# Fitting a nanobody to a bacterial N-acetyltransferase

A protein surface that mixes charged and nonpolar side chains poses two problems at once: a binder must shield the nonpolar groups from water, yet supply a partner for any charge it buries. The target here, a bacterial N-acetyltransferase, offers such a surface to a nanobody.

Target sequence: MSSDEITITNNPEKGRYETTVDGKLALLEYRDAGGQRYYTHTEVPPALEGRGIGSRLACAALDEAQAQQLSIVPLCPFVRSYIDRHPEYKPLVKF

Starting nanobody: QVQLVESGGGLVRPGGSLRLSCAASGSISEFDLLGWYRQAPGKQRELVARILDDGMTYYADSVKGRFTISRDNAKNAVYLQMNSLKPEDTAVYYCNALRYRGTLITYWGQGTQVTVSS

Computed backbone of the complex, before any changes:
């Protein structure tokens, strides 16, 4: 378990999971359409790379999708790769 | 404005095969997702297969191992190879394309009938 004090927040008005670390914004964007959540873009500023922030964004987004039993579409390559490494989320990917 | 036109449907006996084609009037390379859906009489439209822009595929559990989706960007076409067909595969099959550029834009074909019957 990480001891980093990173808080991931879902901002539904902007359609993204986000966190600010060292004054820099990292995010995972989504769009809800047709009863599915489409993960469209993940952005981690270069200064924050290598700290696992992208994976924490994906984890928070996918855990919420699992808890709500959302149908998800990972358009974002980062989220697709994360799901490949964490196959417990694969049943959510449809349709 | 993109048009999708399906072909290849028809009547086939159980255990048979069909190959559906979906021709696009524009470049399919601009779409993030391409797919096939089907709707049987009195049922909701359901996803059959999808293919992402990087070639990753997804299949409904009911068709896994029997159906294969593919794309040919040079021909602007999407295909659904359907093997080991069963009566429960009887439906109208629709081609679908999705593009995201700040807004999700969805295109549907008119559908092609597949009937699996003795």
């Amino acid at each position: 378990m990480s001891s980093d004090e990173i808080t991931i927040t879902n901002n539904p008005e902007k359609g993204r999971y986000e966190t600010t670390v060292d004054g820099k914004l990292a995010l995972l964007e989504y769009r809800d359409a047709g009863g599915q959540r489409y993960y469209t873009h993940t952005e981690v500023p270069p200064a924050l790379e290598g700290r696992g922030i992208g994976s924490r964004l994906a984890c928070a987004a996918l855990d919420e999708a699992q808890a709500q039993q959302l149908s998800i579409v990972p358009l974002c390559p980062f989220v697709r790769s994360y799901i490949d490494r964490h196959p417990e989320y694969k049943p959510l990917v449809k349709f | 404005q993109v048009q999708l036109v399906e072909s290849g449907g028809g009547l086939v006996r159980p255990g048979g095969s069909l190959r559906l084609s979906c021709a696009a009037s524009g470049s399919i390379s601009e779409f993030d997702l391409l797919g096939w859906y089907r709707q049987a009489p009195g049922k909701q439209r359901e996803l059959v297969a999808r293919i992402l822009d990087d070639g990753m595929t997804y299949y409904a559990d009911s068709v896994k191992g029997r159906f294969t989706i593919s794309r040919d960007n040079a021909k602007n076409a999407v295909y659904l190879q359907m093997n080991s067909l069963k009566p429960e595969d009887t439906a109208v099959y629709y081609c679908n394309a999705l593009r995201y550029r700040g807004t999700l834009i969805t295109y549907w074909g008119q559908g092609t009938q597949v009937t699996v019957s003795s």

All structures and changes in binding described here are computed, and none is measured in the laboratory. Each step places mutations in the template, meaning the best nanobody so far. Residues are numbered sequentially along each chain, not by an antibody scheme, and belong to the nanobody unless assigned to the target.

## The three binding loops

Step 1 puts histidine in place of Leu98 and leucine in place of Tyr100, and is predicted to be damaging. Both lie in CDR3, the third binding loop. Neither the starting nanobody nor this variant can be placed reliably on the target, so contacts offer no explanation.

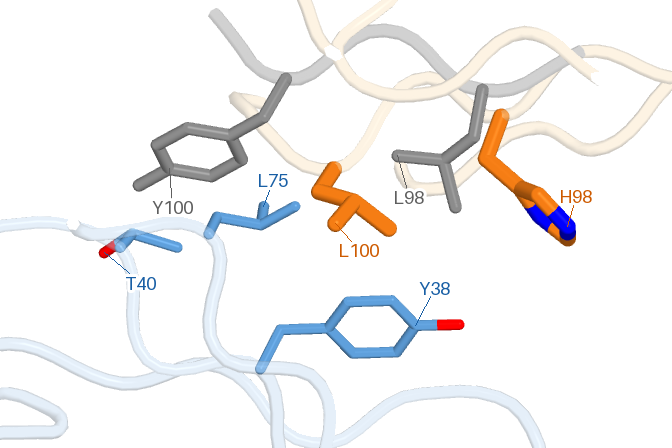
His98 and Leu100 are shown with target Tyr38, Thr40 and Leu75, with old side chains gray, new ones orange and target residues blue. Throughout, dashed lines are the polar contacts of just the one model drawn; a bond that most other predictions lack is treated as absent in the text.

Step 2, with tyrosine in place of Leu33 in CDR1 and glycine in place of Asp54 in CDR2, is also predicted to be damaging. It adds a ring and removes a charge, and the binding geometry stays uncertain.

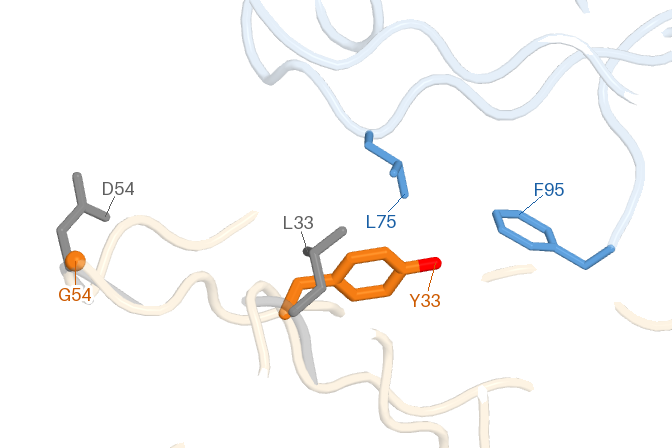
Tyr33 and Gly54 appear with target Leu75 and Phe95, the old binder overlaid on the new pose.

In step 3, isoleucine in place of both Leu33 and CDR2's Tyr58 is computed to be damaging. Both positions become β-branched, with no dependable model of what they touch.

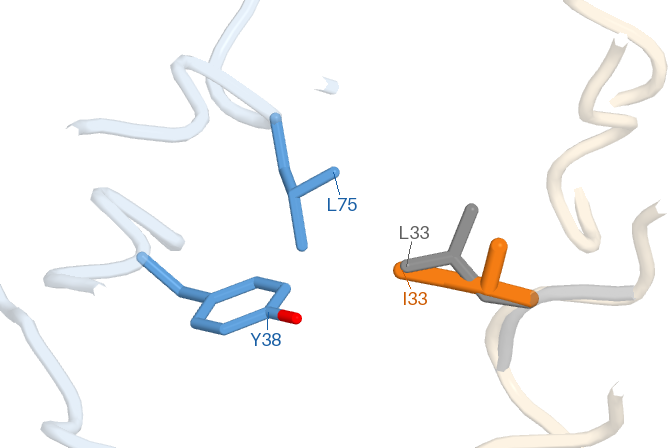
Ile33 appears with target Tyr38 and Leu75, the old binder overlaid on the new pose.

Tyrosine in place of Leu98 and valine in place of Leu104 make up step 4, which is predicted to be damaging. One CDR3 side chain grows and another shrinks, while the interface remains undefined.

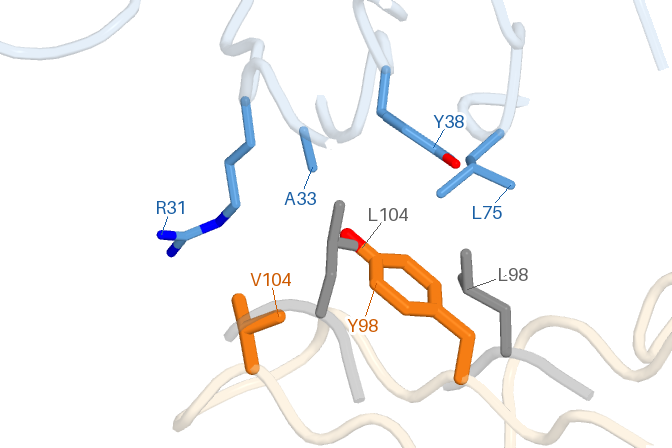
Tyr98 and Val104 are drawn with target Arg31, Ala33, Tyr38 and Leu75.

Step 5 sets proline in place of Tyr100 and phenylalanine in place of Leu104, and is predicted to be tolerated. Restricting the CDR3 backbone and relocating a ring brings neither a gain nor a reliable placement, so the template stays.

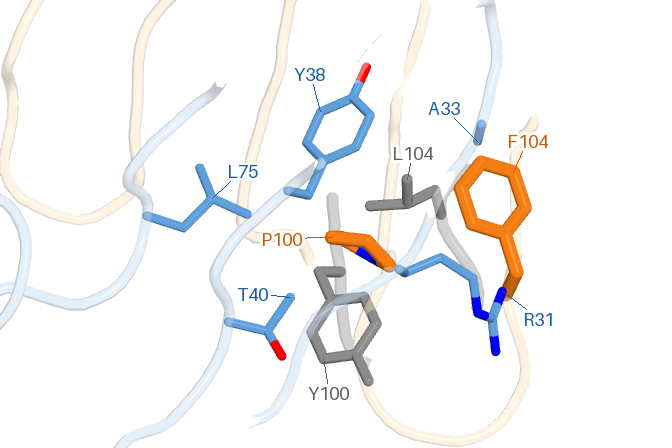
Pro100 and Phe104 are drawn with target Arg31, Tyr38, Thr40 and Leu75.

## CDR1 and CDR2

For step 6, lysine in place of Arg50 and leucine in place of Tyr58 are predicted to be damaging. Lysine keeps the charge with fewer hydrogen-bond donors, but the complex is too uncertain to show whether that matters.

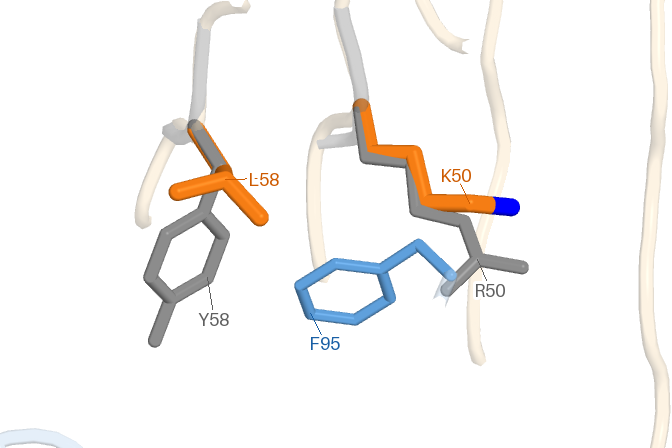
Lys50 and Leu58 appear with target Phe95, the old binder overlaid on the new pose.

Step 7 introduces glutamate in place of Tyr58 and tryptophan in place of Tyr59, and the computed effect is damaging. The end of CDR2 gains an acid and a larger ring, still without a trustworthy orientation.

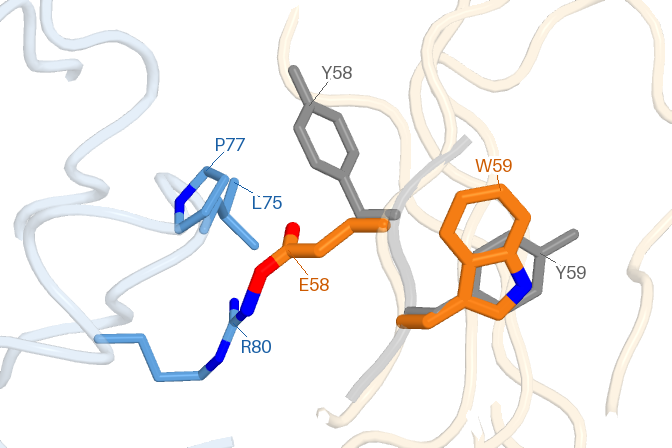
Glu58 and Trp59 appear with target Leu75, Pro77 and Arg80, the old binder overlaid on the new pose.

With aspartate in place of Leu33 and phenylalanine in place of Asp53, step 8 is predicted to be damaging. A negative charge effectively moves from CDR2 to CDR1, and the contacts remain unresolved.

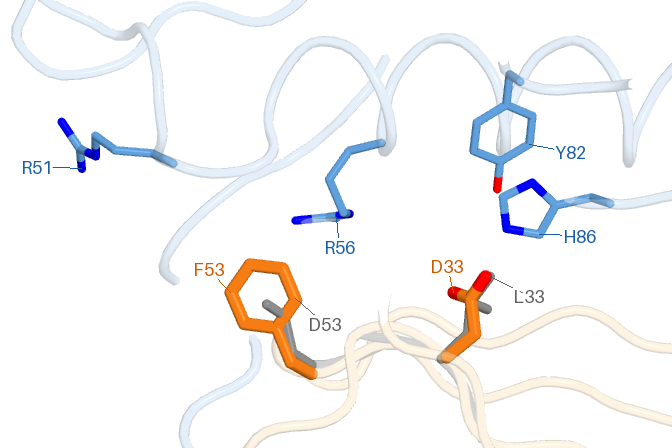
Asp33 and Phe53 appear with target Arg51, Arg56, Tyr82 and His86, the old binder overlaid on the new pose.

Step 9 puts threonine in place of Glu30 and serine in place of Tyr58, and is predicted to be strongly advantageous. The nanobody now takes up a credible position. Ser58 rests against the target's terminal residue, Phe95, and hydrogen-bonds to its backbone, an approach that a short hydroxyl side chain may suit. Thr30, in CDR1, makes no lasting contact, but neither mutation is tested alone, so the credit belongs to the pair. Both enter the template.

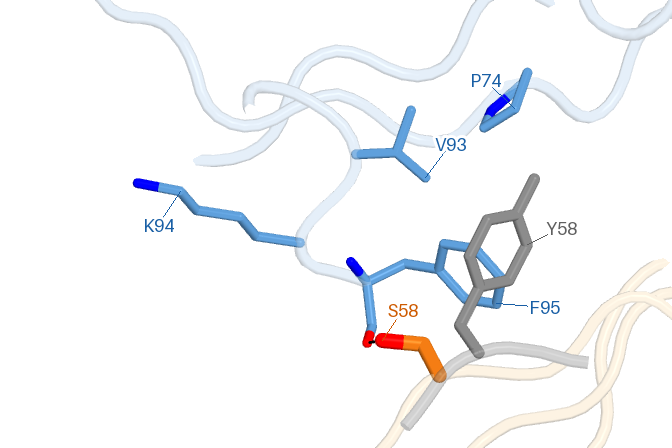
Ser58 is shown with target Pro74, Val93, Lys94 and Phe95.

## Around target Phe95, Arg31 and Tyr38

In step 10, phenylalanine in place of Leu52 and tryptophan in place of Tyr100 are predicted to be severely damaging. Leu52, in CDR2, lies against target Leu75, Arg80 and Phe95, whereas Phe52 meets target Val73, Pro74 and Arg80. Trp100 keeps the tyrosine's packing against target Arg31 and Thr40 and reaches target Leu75, but loses its hydrogen bonds to target Glu29 and Arg31.

Other contacts shift too: target Phe95 trades Leu33 and Arg50 for Leu47 and Ala60, and target Leu75 trades Asp32 for Leu98. The larger rings may be pushing the two surfaces out of register. The template is unchanged.

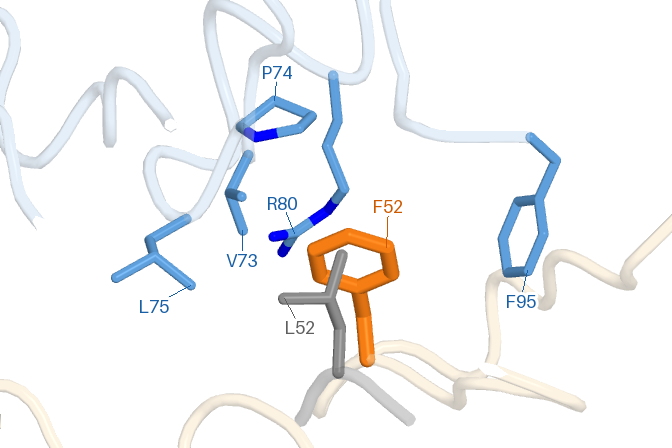
Phe52 is shown with target Val73, Pro74, Leu75, Arg80 and Phe95.

Step 11, with isoleucine in place of Arg99 and glutamate in place of Thr103, is predicted to be advantageous. Neither old residue contacts the target consistently, nor does Ile99, and Glu103 only grazes target Arg31. Direct contacts therefore explain little, although a more negative CDR3 may sit more comfortably near that arginine. Both mutations are carried forward.

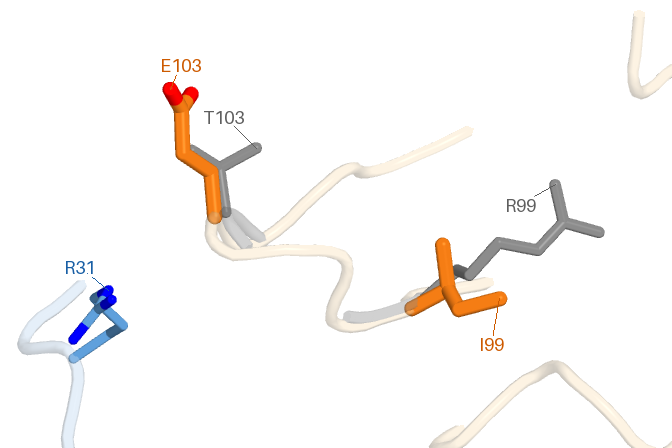
Ile99 and Glu103 are drawn with target Arg31.

Valine in place of Thr57 and phenylalanine in place of Leu98, in step 12, are computed to be severely damaging. Position 57 merely brushes target Phe95 either way. Leu98 fits against target Tyr38, while Phe98 hardly meets it, so a larger side chain need not give more contact. Lost packing is a plausible cause, though the valine may contribute, and both are discarded.

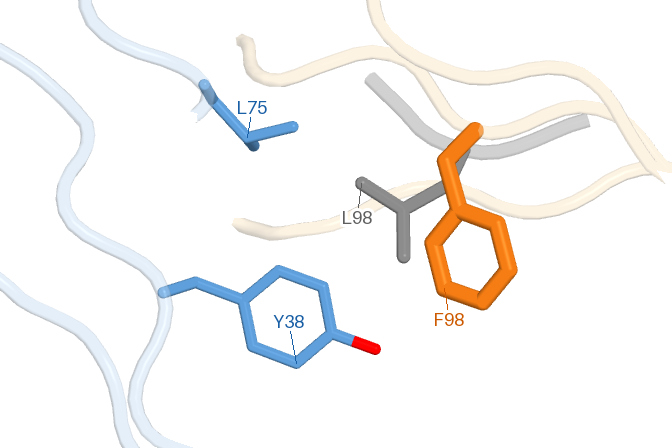
Phe98 is drawn with target Tyr38 and Leu75.

Step 13 sets alanine in place of Thr57 and tyrosine in place of Ser58, and is predicted to be tolerated. Position 57 remains marginal. Tyr58 gives up the backbone hydrogen bond but lies against target Lys94 and Phe95, which perhaps compensates. Because tyrosine is the original residue, serine appears dispensable in this setting, a warning against attributing step 9 to one hydrogen bond. With no gain, the template keeps Thr57 and Ser58.

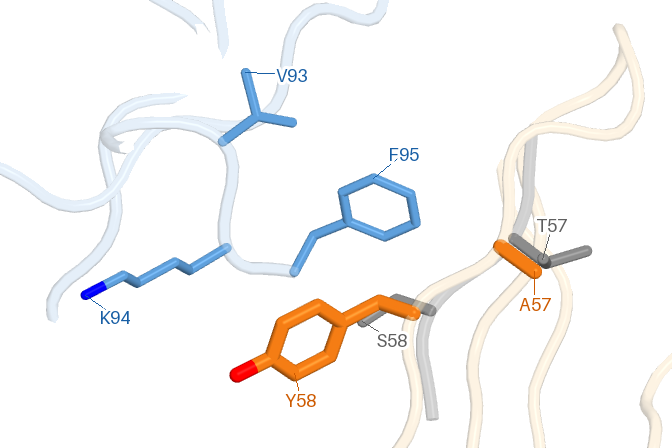
Ala57 and Tyr58 are shown with target Val93, Lys94 and Phe95.

## Target Arg80 and the strands facing CDR3

In step 14, tyrosine in place of Asp53 and histidine in place of Tyr100 are predicted to be tolerated. Asp53's salt bridge to target Arg80 disappears, but Tyr53 settles against target Leu75 and hydrogen-bonds to its backbone. Met56 also replaces Asp54 in packing against target Arg80. His100 retains contact with target Thr40 while releasing target Glu29 and Arg31. The new contacts may roughly offset the lost ones, and the template stays.

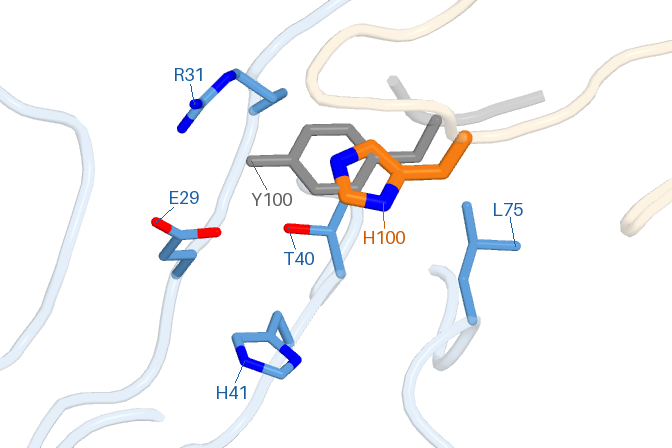
His100 is shown with target Glu29, Arg31, Thr40, His41 and Leu75.

Step 15 introduces arginine in place of Leu52 and glycine in place of Leu104, and the predicted effect is severely damaging. Arg52 keeps the leucine's contact with target Phe95 and hydrogen-bonds to the backbone of target Pro74, but brings a positive charge close to target Arg80. Leu104 covers target Arg31 and Tyr38, whereas glycine only skims the arginine.

Elsewhere, Tyr100 loses its hydrogen bonds and Asp54 its packing against target Arg80, although Tyr100 now reaches target Leu75 and Glu103 gains a backbone hydrogen bond with target Arg31. Charge repulsion and lost packing could each contribute, and neither mutation is kept.

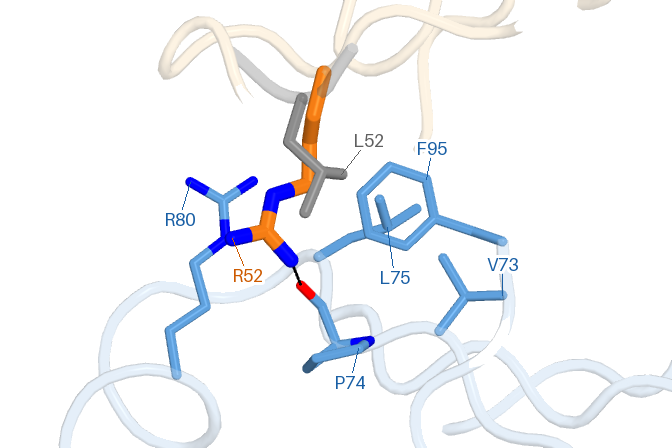
Arg52 is drawn with target Val73, Pro74, Leu75, Arg80 and Phe95.

With leucine in place of Tyr100 and tyrosine in place of Leu104, step 16 is predicted to be severely damaging. In the template both residues lean on target Arg31, with Tyr100 also supplying hydrogen bonds. After the swap, the nanobody can no longer be placed reliably. Composition is unchanged, so where each side chain sits appears to matter. The swap is dropped.

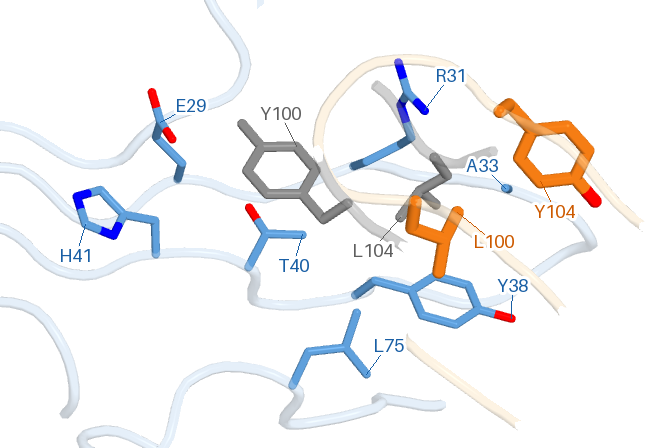
Leu100 and Tyr104 are drawn with target Glu29, Arg31, Tyr38 and Thr40.

Step 17 puts leucine in place of Ile51 and serine in place of Asp53, and is predicted to be damaging. Position 51 loses a faint contact with target Phe95, and Ser53 scarcely reaches target Arg80. Unlike Tyr53 in step 14, serine offers nothing in exchange for the salt bridge. This may explain the difference, although Leu51 could share responsibility. The template stays.

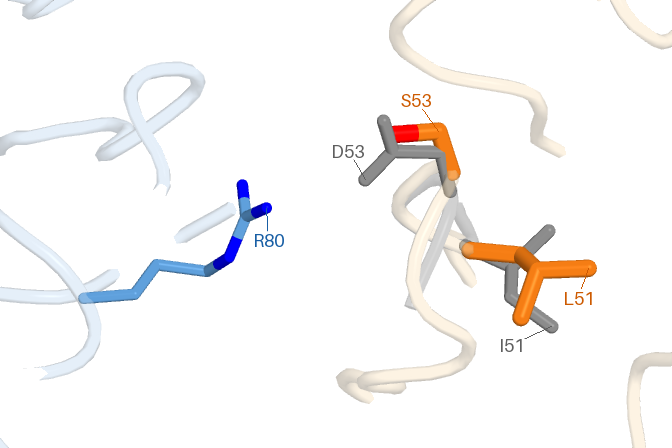
Leu51 and Ser53 are shown with target Arg80.

## The whole interface

The best design overall is the template from step 11, carrying Thr30, Ser58, Ile99 and Glu103. It is predicted to bind far better than the starting nanobody, with moderate confidence in the modelled interface.

Final nanobody: QVQLVESGGGLVRPGGSLRLSCAASGSISTFDLLGWYRQAPGKQRELVARILDDGMTSYADSVKGRFTISRDNAKNAVYLQMNSLKPEDTAVYYCNALIYRGELITYWGQGTQVTVSS

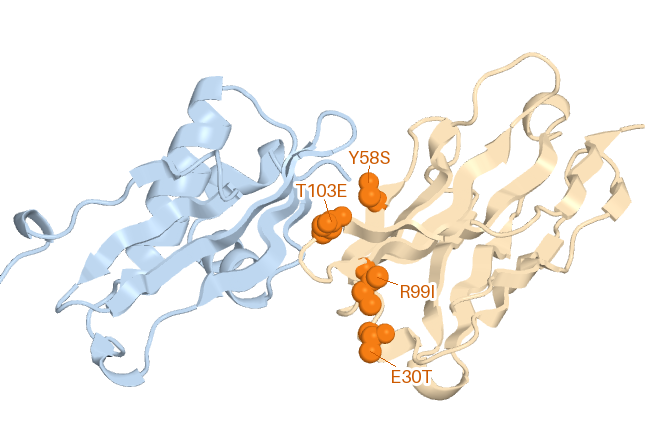
The final complex has the target in pale blue, the nanobody in pale orange and the mutated side chains as orange spheres.

The predictions favor a binder that surrounds target Phe95 with the hydrocarbon surfaces of Leu33, Arg50, Leu52 and Met56, joined by serine or possibly tyrosine at position 58. Arg50 also hydrogen-bonds to target Gln36 and Tyr38, and Asp32 rests on target Leu75. Asp53 and Asp54 answer the charge of target Arg80, though tyrosine at 53 is tolerated alongside His100.

On the target's strands, the predictions favor leucines at 98 and 104 against target Tyr38, and a polar ring at 100, where tyrosine hydrogen-bonds to target Glu29 and Arg31. The backbone of Gly102 also engages that arginine, and a more negative CDR3 appears helpful.

They disfavor a bulky ring or positive charge at 52, larger rings at 98 and 100, leucine at 100, glycine at 104, and loss of the salt bridge at 53 without a replacement contact. Because every step pairs two mutations, each of these single-position rules remains an inference.